Reshaping a minibinder against a histidine phosphatase family protein

The starting design was a helical minibinder of 86 residues, set with its third and fourth helices and its C-terminal tail against a histidine phosphatase family protein from Pseudomonadota. All structures and binding effects described here were computed, and none was measured.

Target sequence: MTVCLRHRSVIDNLNSGAALAIVGALLLTGAASAETVNGHLLEALRRGGHVIYFRHAPTEWSQQDRVRNLDDCTSCDPLRMRQLSAEGRAMAQQLGAAIRQLKIPIGQVLASEYCRTRETAHLLGLGEVETTRDVINARVADYIGGRAALARTARARLTATPPAGTNTVIVAHGNVFLLAAGTRPSEAGAAIVRGDGRGGFSVVAMVGPEEWASLIAIDNRSAEPAGL

Starting design: SDAAVLAAKKKVFEEMKKNLTDEQYEKFLKTYKEVKAEAKAAGETGVSLRELFHRVYKKIKKNAKNASDTKLLDAIDDQQDELSPL

Here is the predicted structure of the unmutated complex.
């Protein structure tokens, strides 16, 4: 799975069908197109204007959520709520380091009120973390006005224009992104979202946790005198 | 309630089926049945659906050798929030 091939209409426009027409040139063009498309994504992220929606980092599978009321959701007690694993914490730190190395401008950092989402956001190290219920876990939607209400607030966050020249990071859950956008990222994965200027949004790309290294490799090659 | 729990478990399996090819779902079900049988043979009672899925995940991850297995692992991972109370 490549970073640049996960967005919808923008990728279709940038991935010219002509680049796919020649078998031998396709293999070389495919590698160049993938790097060019990844370079297009990196360039777009550097310009800002996107919501980067992270599903929280990996958690301890042996732990369960035991929600009796909405206040339980904020608990960092592993006997009450499922928490990040040691691997998950390390991965969140590595993702944040990659984003900082790529010089992707981040303005706002938002997190769902769950401990695992707040901790993922803090470990990314991309700015001061503000919490919100607008992207809380869909399993607790009944406490906050129902699934339709949660879908509306989540879509509003995905549609919102970030401060000029920056991207907004949101750290939340897979099921709420599924509710709002019809798809979900993997654990620690990201969906790159852009408002359409008409009150909607599109998912521009899906970036798995290991795919930020591909963007770093592209960036390193672009810094060399020889080109892309 | 027992009916709500059963319905939630059914939804998890339906979602797995929707998100996998027939071949991937067959592999998932085969592995799930193996894990469940291993738990029974070990005398384990009351093993949660979540724990059974975790064991399936670990078994597939340990033996994963292709992109199809990676997508199957992603599909299992996608169920974690729905599995949280189960």
């Amino acid at each position: 799975m490549t970073v640049c091939l996960r967005h919808r209409s923008v990728i279709d426009n940038l991935n010219s069908g002509a680049a796919l027409a020649i078998v031998g040139a396709l293999l070389l063009t495919g590698a160049a197109s993938a790097e060019t498309v990844n370079g297009h994504l990196l360039e777009a992220l550097r310009r800002g204007g996107h919501v980067i929606y992270f599903r929280h980092a990996p958690t301890e599978w042996s732990q369960q959520d035991r929600v009796r009321n909405l206040d339980d959701c904020t608990s960092c007690d592993p006997l009450r709520m499922r928490q990040l694993s040691a691997e998950g914490r390390a991965m969140a730190q590595q993702l944040g380091a990659a984003i900082r190395q790529l010089k992707i401008p981040i303005g706002q950092v938002l997190a769902s009120e769950y401990c695992r989402t707040r901790e993922t956001a803090h470990l990314l190290g991309l700015g001061e973390v503000e919490t919100t219920r607008d992207v809380i876990n869909a399993r607790v939607a009944d406490y906050i006005g129902g699934r339709a209400a949660l879908a509306r607030t989540a879509r509003a966050r995905l549609t919102a224009t970030p401060p000029a020249g920056t991207n907004t990071v949101i750290v939340a859950h897979g099921n709420v992104f599924l509710l709002a956008a019809g798809t979900r990222p993997s654990e620690a994965g990201a969906a790159i979202v852009r408002g359409d200027g008409r009150g909607g949004f599109s998912v521009v790309a899906m970036v798995g946790p290991e795919e930020w290294a591909s963007l770093i490799a592209i960036d390193n090659r672009s810094a060399e005198p020889a080109g892309l | 309630s027992d009916a709500a729990v059963l319905a939630a478990k059914k939804k998890v399996f339906e979602e797995m089926k929707k998100n996998l090819t027939d071949e991937q779902y067959e592999k998932f079900l085969k592995t799930y049945k193996e894990v469940k049988a291993e738990a029974k043979a070990a005398g384990e009672t009351g093993v949660s659906l979540r724990e059974l899925f975790h064991r399936v995940y670990k078994k597939i991850k340990k033996n994963a050798k292709n992109a199809s297995d990676t997508k199957l692992l992603d599909a299992i991972d996608d169920q974690q929030d729905e599995l949280s109370p189960l």

The site consisted mostly of loops and was rich in arginine. From helix 3, the binder's R50 and H54 rested on target W61. Helix 4 supplied acids: D77 and D78 formed salt bridges with target R55, D81 with target R82 and R116, and E82 with target R139. Mutations below always refer to the binder, and each design was built on and compared with the baseline, the best design up to that point.

The first design, H54A/P85M, changed a histidine that lay against target W61 and a tail proline that lay against target R139. The modelled interface deteriorated sharply. The binder could no longer be placed with confidence. Alanine may have left the tryptophan uncovered, or methionine may have loosened the tail.

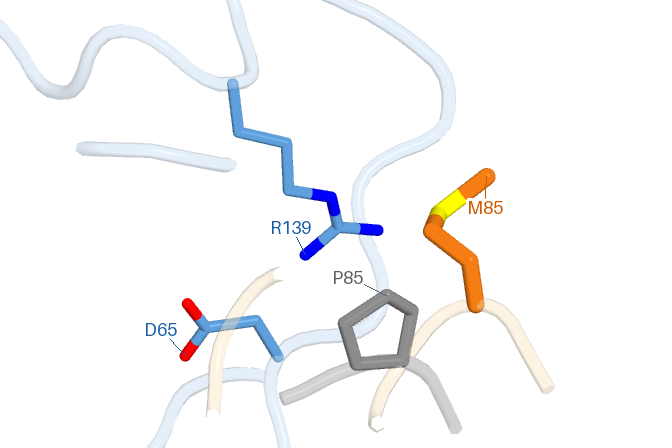
P85M near target D65 and R139, with the old side chain gray, the new one orange and target residues blue. Here and below, any dashes link polar atoms that lie close in one sampled model; the description keeps to bonds found in a majority of the models.

F53L/I76F altered hydrophobic residues in helices 3 and 4 that only grazed target W61. Here the modelled interface deteriorated badly, and no reliable pose emerged. Such faint contacts explain little, though the exchange may have disturbed packing between the binder's helices.

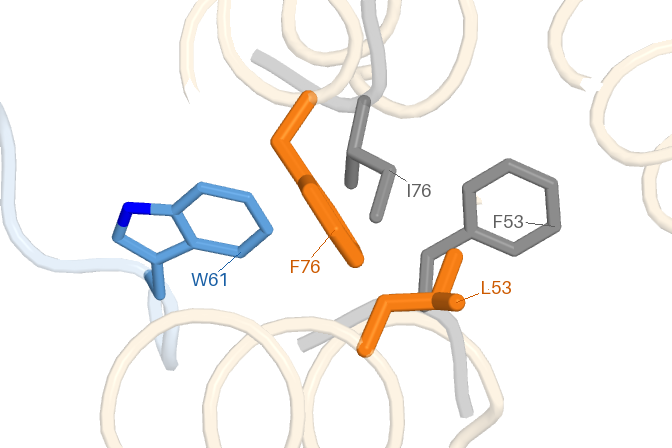
F53L and I76F beside target W61.

In helix 4, Q79M/E82M replaced a glutamine that brushed target R184 and the glutamate paired with target R139. A large deterioration of the modelled interface followed, leaving the binding mode uncertain. Methionine cannot balance an arginine's charge, which may have contributed.

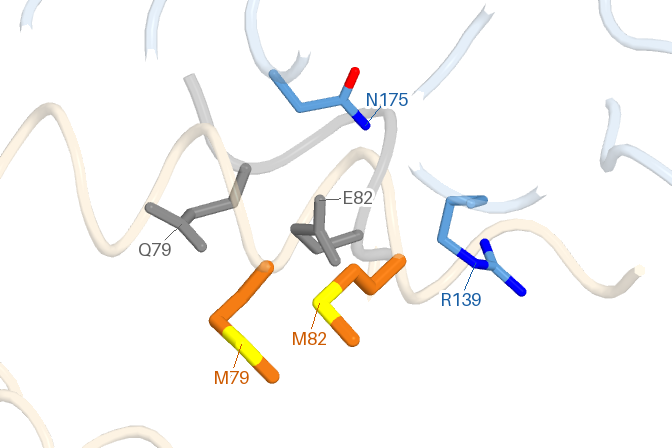
E82M and Q79M with target R139 and N175.

A4K/T70K put lysines in helices 1 and 4, at positions with no lasting target contact. The modelled interface improved, and both were kept in the baseline. Neither lysine engaged the target steadily, but binder F53 and Y57 now packed on target W61, and R50 on target Q64, while P85 let go of target R139. Any benefit was presumably indirect.

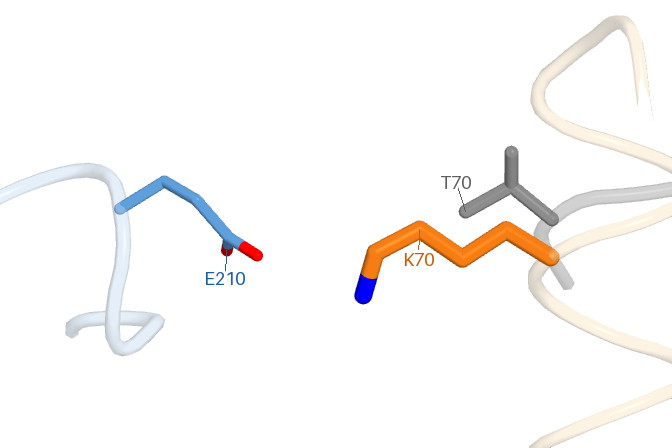
T70K and target E210.

Next came I76V/L86I. I76 by now leaned on target W61, while the terminal L86 skimmed target V67 and R139. The modelled interface deteriorated. Although I86 settled against target R139, the shorter V76 hardly reached the tryptophan and binder R50 also stopped packing on it, suggesting that lost cover on W61 outweighed the gain.

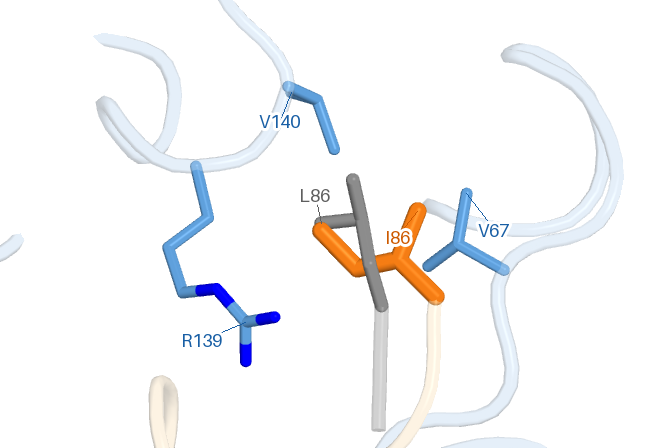
L86I with target V67, R139 and V140.

D81Q/L86R changed that terminal leucine along with a well-connected aspartate, which bridged target R82 and R116 and hydrogen-bonded to target N137 and N175. The modelled interface deteriorated severely. No dependable pose remained, plausibly because removing an acid and adding an arginine both worked against a positively charged site.

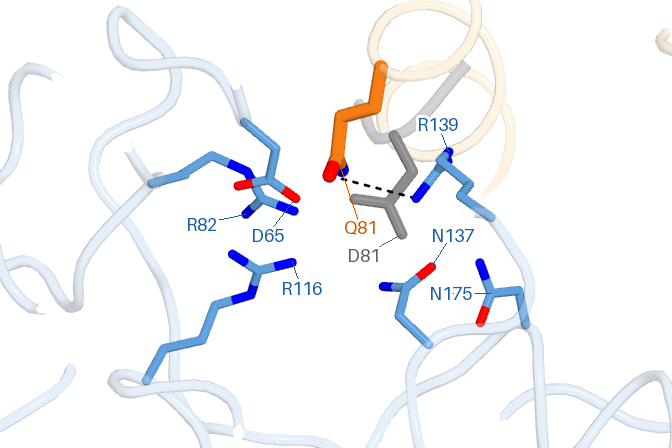
D81Q among target D65, R82, R116, N137, R139 and N175.

Y57N/E82I replaced a helix 3 tyrosine lying on target W61 and a glutamate now only loosely touching target R139. This pair made the modelled interface deteriorate greatly, with no trustworthy placement. Losing an aromatic ring or a negative charge could each have been responsible.

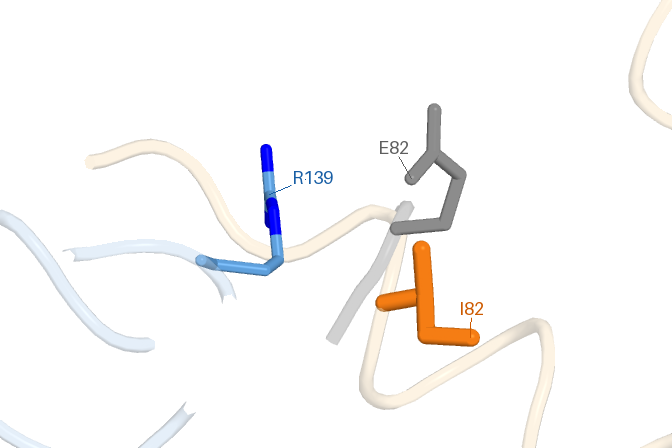
E82I near target R139, with the variant laid onto the earlier design's pose.

In R50H/D81E, the arginine had hydrogen-bonded to the backbone of target W61 and Q63, and the aspartate had held target R82 and R116. The modelled interface deteriorated steeply and the pose became uncertain. Glutamate preserved the charge, so position 81 may also need aspartate's short reach, though the histidine could equally have been at fault.

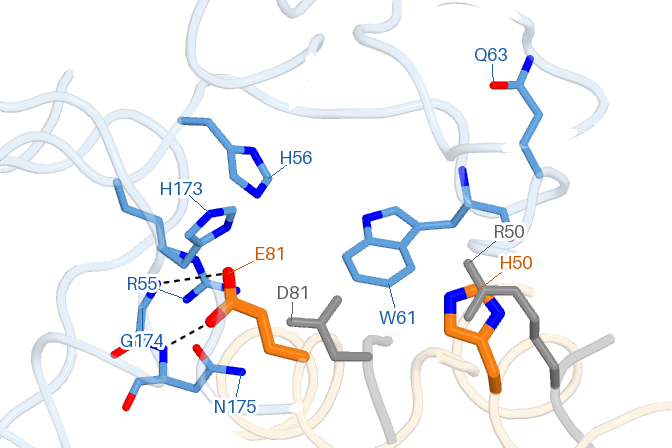
D81E and R50H with target R55, H56, W61, Q63, H173, G174 and N175.

D78E/Q80Y lengthened an acid paired with target R55 and R184 and replaced a glutamine nestled against target W61 and R82. The result was a far-reaching deterioration of the modelled interface, without a credible pose. Both side chains grew, so crowding was a possible cause.

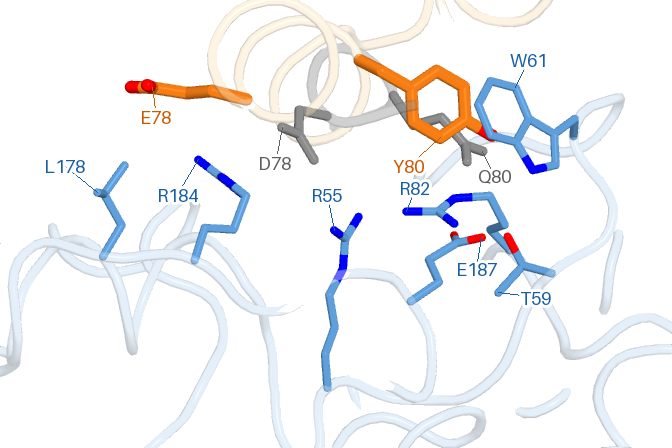
Q80Y and D78E with target R55, T59, W61, R82, L178, R184 and E187.

R50N/D77T changed two residues that made useful contacts but sat near like charges. R50 bonded to the target's backbone close to target R82, and D77 bridged target R55 close to target E187. The modelled interface improved greatly, making this the baseline. N50 kept the hydrogen bond to the backbone of target W61 and the packing on target Q64, T77 touched the target only lightly, and the backbone of binder L83 gained a bond to Q64. Relief of repulsion probably outweighed the lost salt bridge, although neither mutation was tested alone.

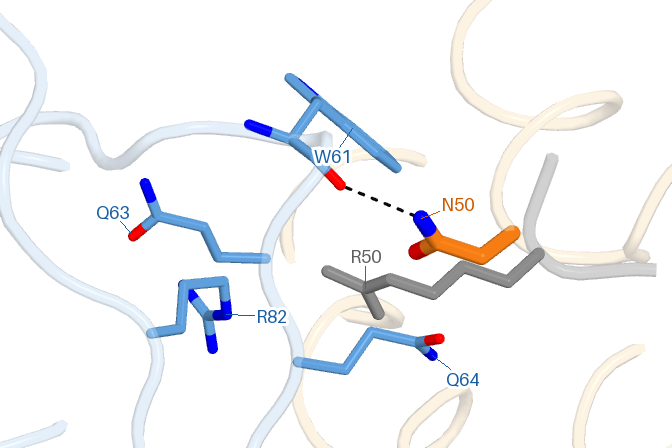
R50N with target W61, Q63, Q64 and R82.

N50F/L83K then replaced that asparagine and the tail leucine whose backbone bonded to target Q64. The modelled interface deteriorated heavily. F50 still lay against Q64 but could not hydrogen-bond to the backbone of target W61, and K83 lost its Q64 bond, merely brushing target R139. These polar links had likely helped hold the binder in register.

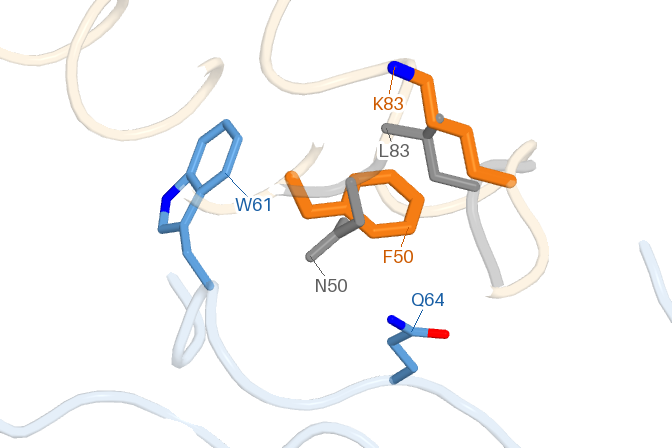
N50F and L83K with target W61 and Q64.

N19D/L83I combined another change to that leucine with one at a helix 1 asparagine that had no regular target contact. The modelled interface deteriorated. D19 gained a salt bridge with target R184, but both I83 and N50 came away from target Q64. With both replacements of L83 losing that backbone bond, leucine seemed better suited to positioning the tail.

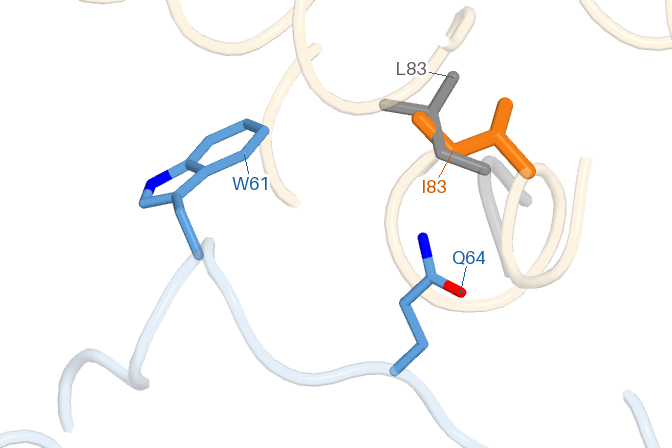
L83I with target W61 and Q64.

Q80V/P85R exchanged the glutamine packed on target W61 and R82 and a proline now resting on target Q64. The modelled interface underwent a major deterioration. V80 reached only the tryptophan, and R85 found no steady partner. Valine was probably too short, and a tail arginine may have been unwelcome near the target's own.

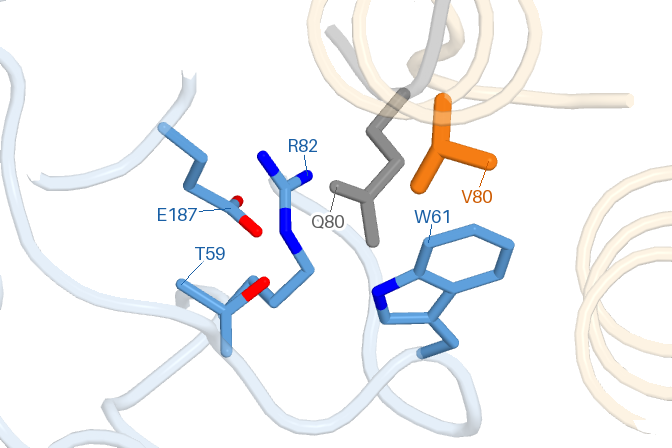
Q80V with target T59, W61, R82 and E187.

Q80R/S84P changed the same glutamine and a tail serine that hydrogen-bonded to the backbone of target D65. The modelled interface improved, and both mutations joined the baseline. The pose shifted: R80 kept the packing on target W61 and R82 and bonded to target T59 and the backbone of target E60 and Q63, while the backbone of P84 bonded to target Q64. Binder D74 also engaged target R55, R184 and S186, though F53 and I76 left W61. Arginine's long reach and many hydrogen-bond donors apparently compensated for the like charge of R82.

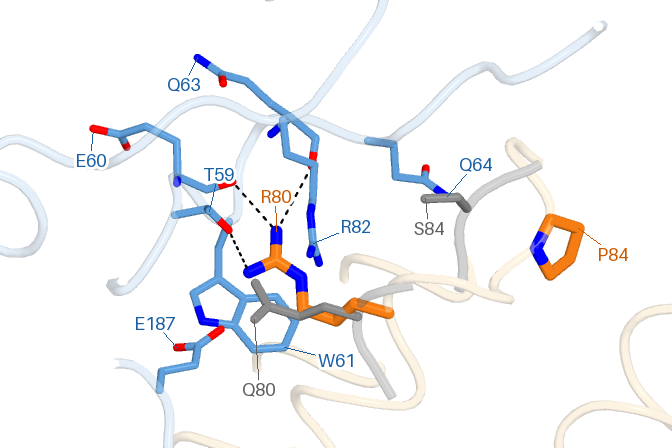
Q80R and S84P with target T59, E60, W61, Q63, Q64, R82 and E187.

D74A/R80Q removed the aspartate lying against target R184 and S186 and reverted the arginine bonded to the target loop around W61. The modelled interface deteriorated. A74 lost touch with the target, and Q80 retained only its packing. Binder F53 and I76 returned to W61, but that seemingly did not repay the missing hydrogen bonds.

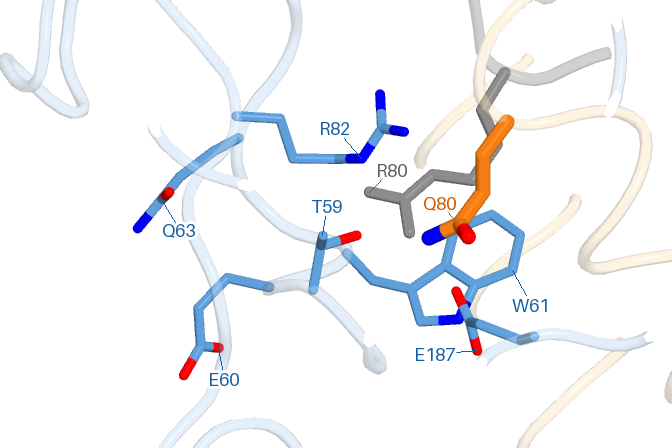
R80Q with target T59, E60, W61, Q63, R82 and E187.

Q24W/T77N altered a helix 2 glutamine with no stable target contact and the threonine that now bonded to target R55 and packed on target E187. Deterioration of the modelled interface followed. W24 found no partner, N77 bonded to E187 in place of R55, and binder D74 lost its hold on target R55, R184 and S186. Threonine may have seated this stretch of helix better.

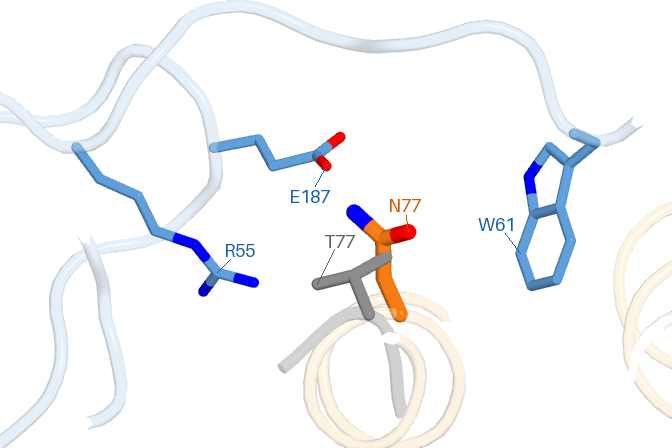
T77N with target R55, W61 and E187.

R80Q/P84K replaced the loop-binding arginine and the proline bonded to target Q64. The modelled interface deteriorated by a wide margin. The pose moved, Q80 lacked the arginine's bonds to the loop, and K84 lay against the like-charged target R139. That repulsion may explain why this reversion fared worse than the one paired with D74A.

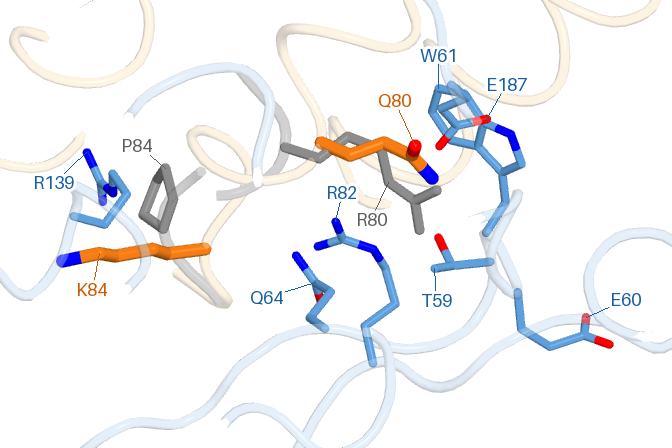
R80Q and P84K with target T59, E60, W61, Q64, R82, R139 and E187.

N19W/R80W placed tryptophans at an asparagine that grazed target L178 and R184 and at the arginine bonded to target T59, E60 and Q63. The modelled interface deteriorated strongly. In a shifted pose, W19 made no lasting contact and W80 only packed on target W61, suggesting that bulk could not substitute for hydrogen bonding.

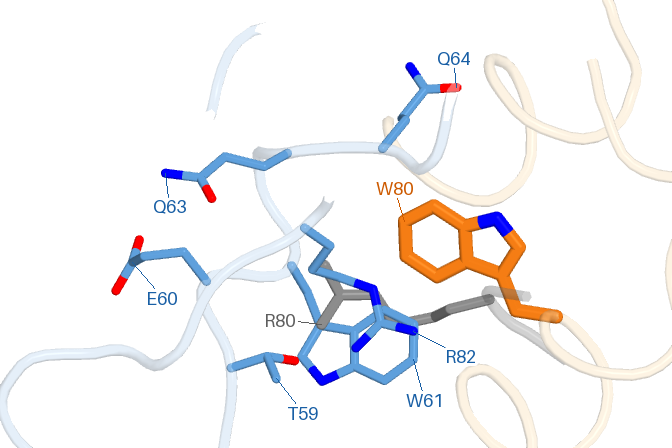
R80W with target T59, E60, W61, Q63, Q64 and R82.

The best design overall carried A4K/R50N/T70K/D77T/Q80R/S84P. Its modelled interface was confidently predicted and much improved over the start, and its K70 formed a salt bridge with target E210.

Final design: SDAKVLAAKKKVFEEMKKNLTDEQYEKFLKTYKEVKAEAKAAGETGVSLNELFHRVYKKIKKNAKNASDKKLLDAITDQRDELPPL

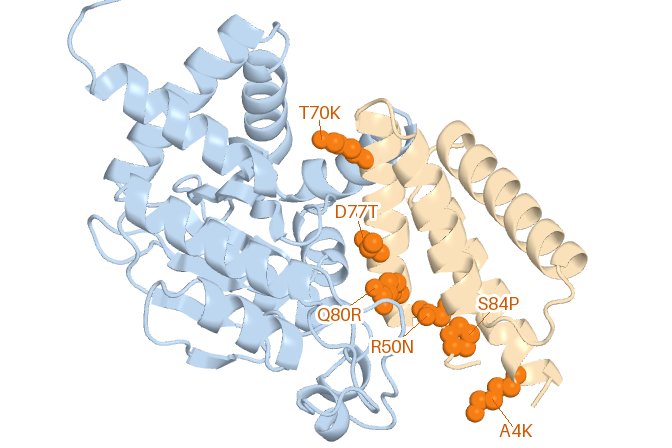
The final complex, with the target pale blue, the binder pale orange and side chains that differ from the start as orange spheres.

The predictions favored a binder that covered target W61 with H54 and Y57 and hydrogen-bonded to the surrounding loop through a small amide at position 50 and an arginine at 80. Along helix 4 they favored aspartates at 74, 78 and 81, facing target R55, R184, R82 and R116, with glutamate at 82 beside target R139 and a neutral threonine at 77 between target R55 and E187. In the tail, they preferred L83 and P84, with a backbone bond to target Q64.

They disfavored designs that removed or lengthened those acids, put aromatic rings at 50 or 80, trimmed the cover on target W61, or added positive charge to the tail. Since every design changed two residues at once, these preferences for single positions remained inferences.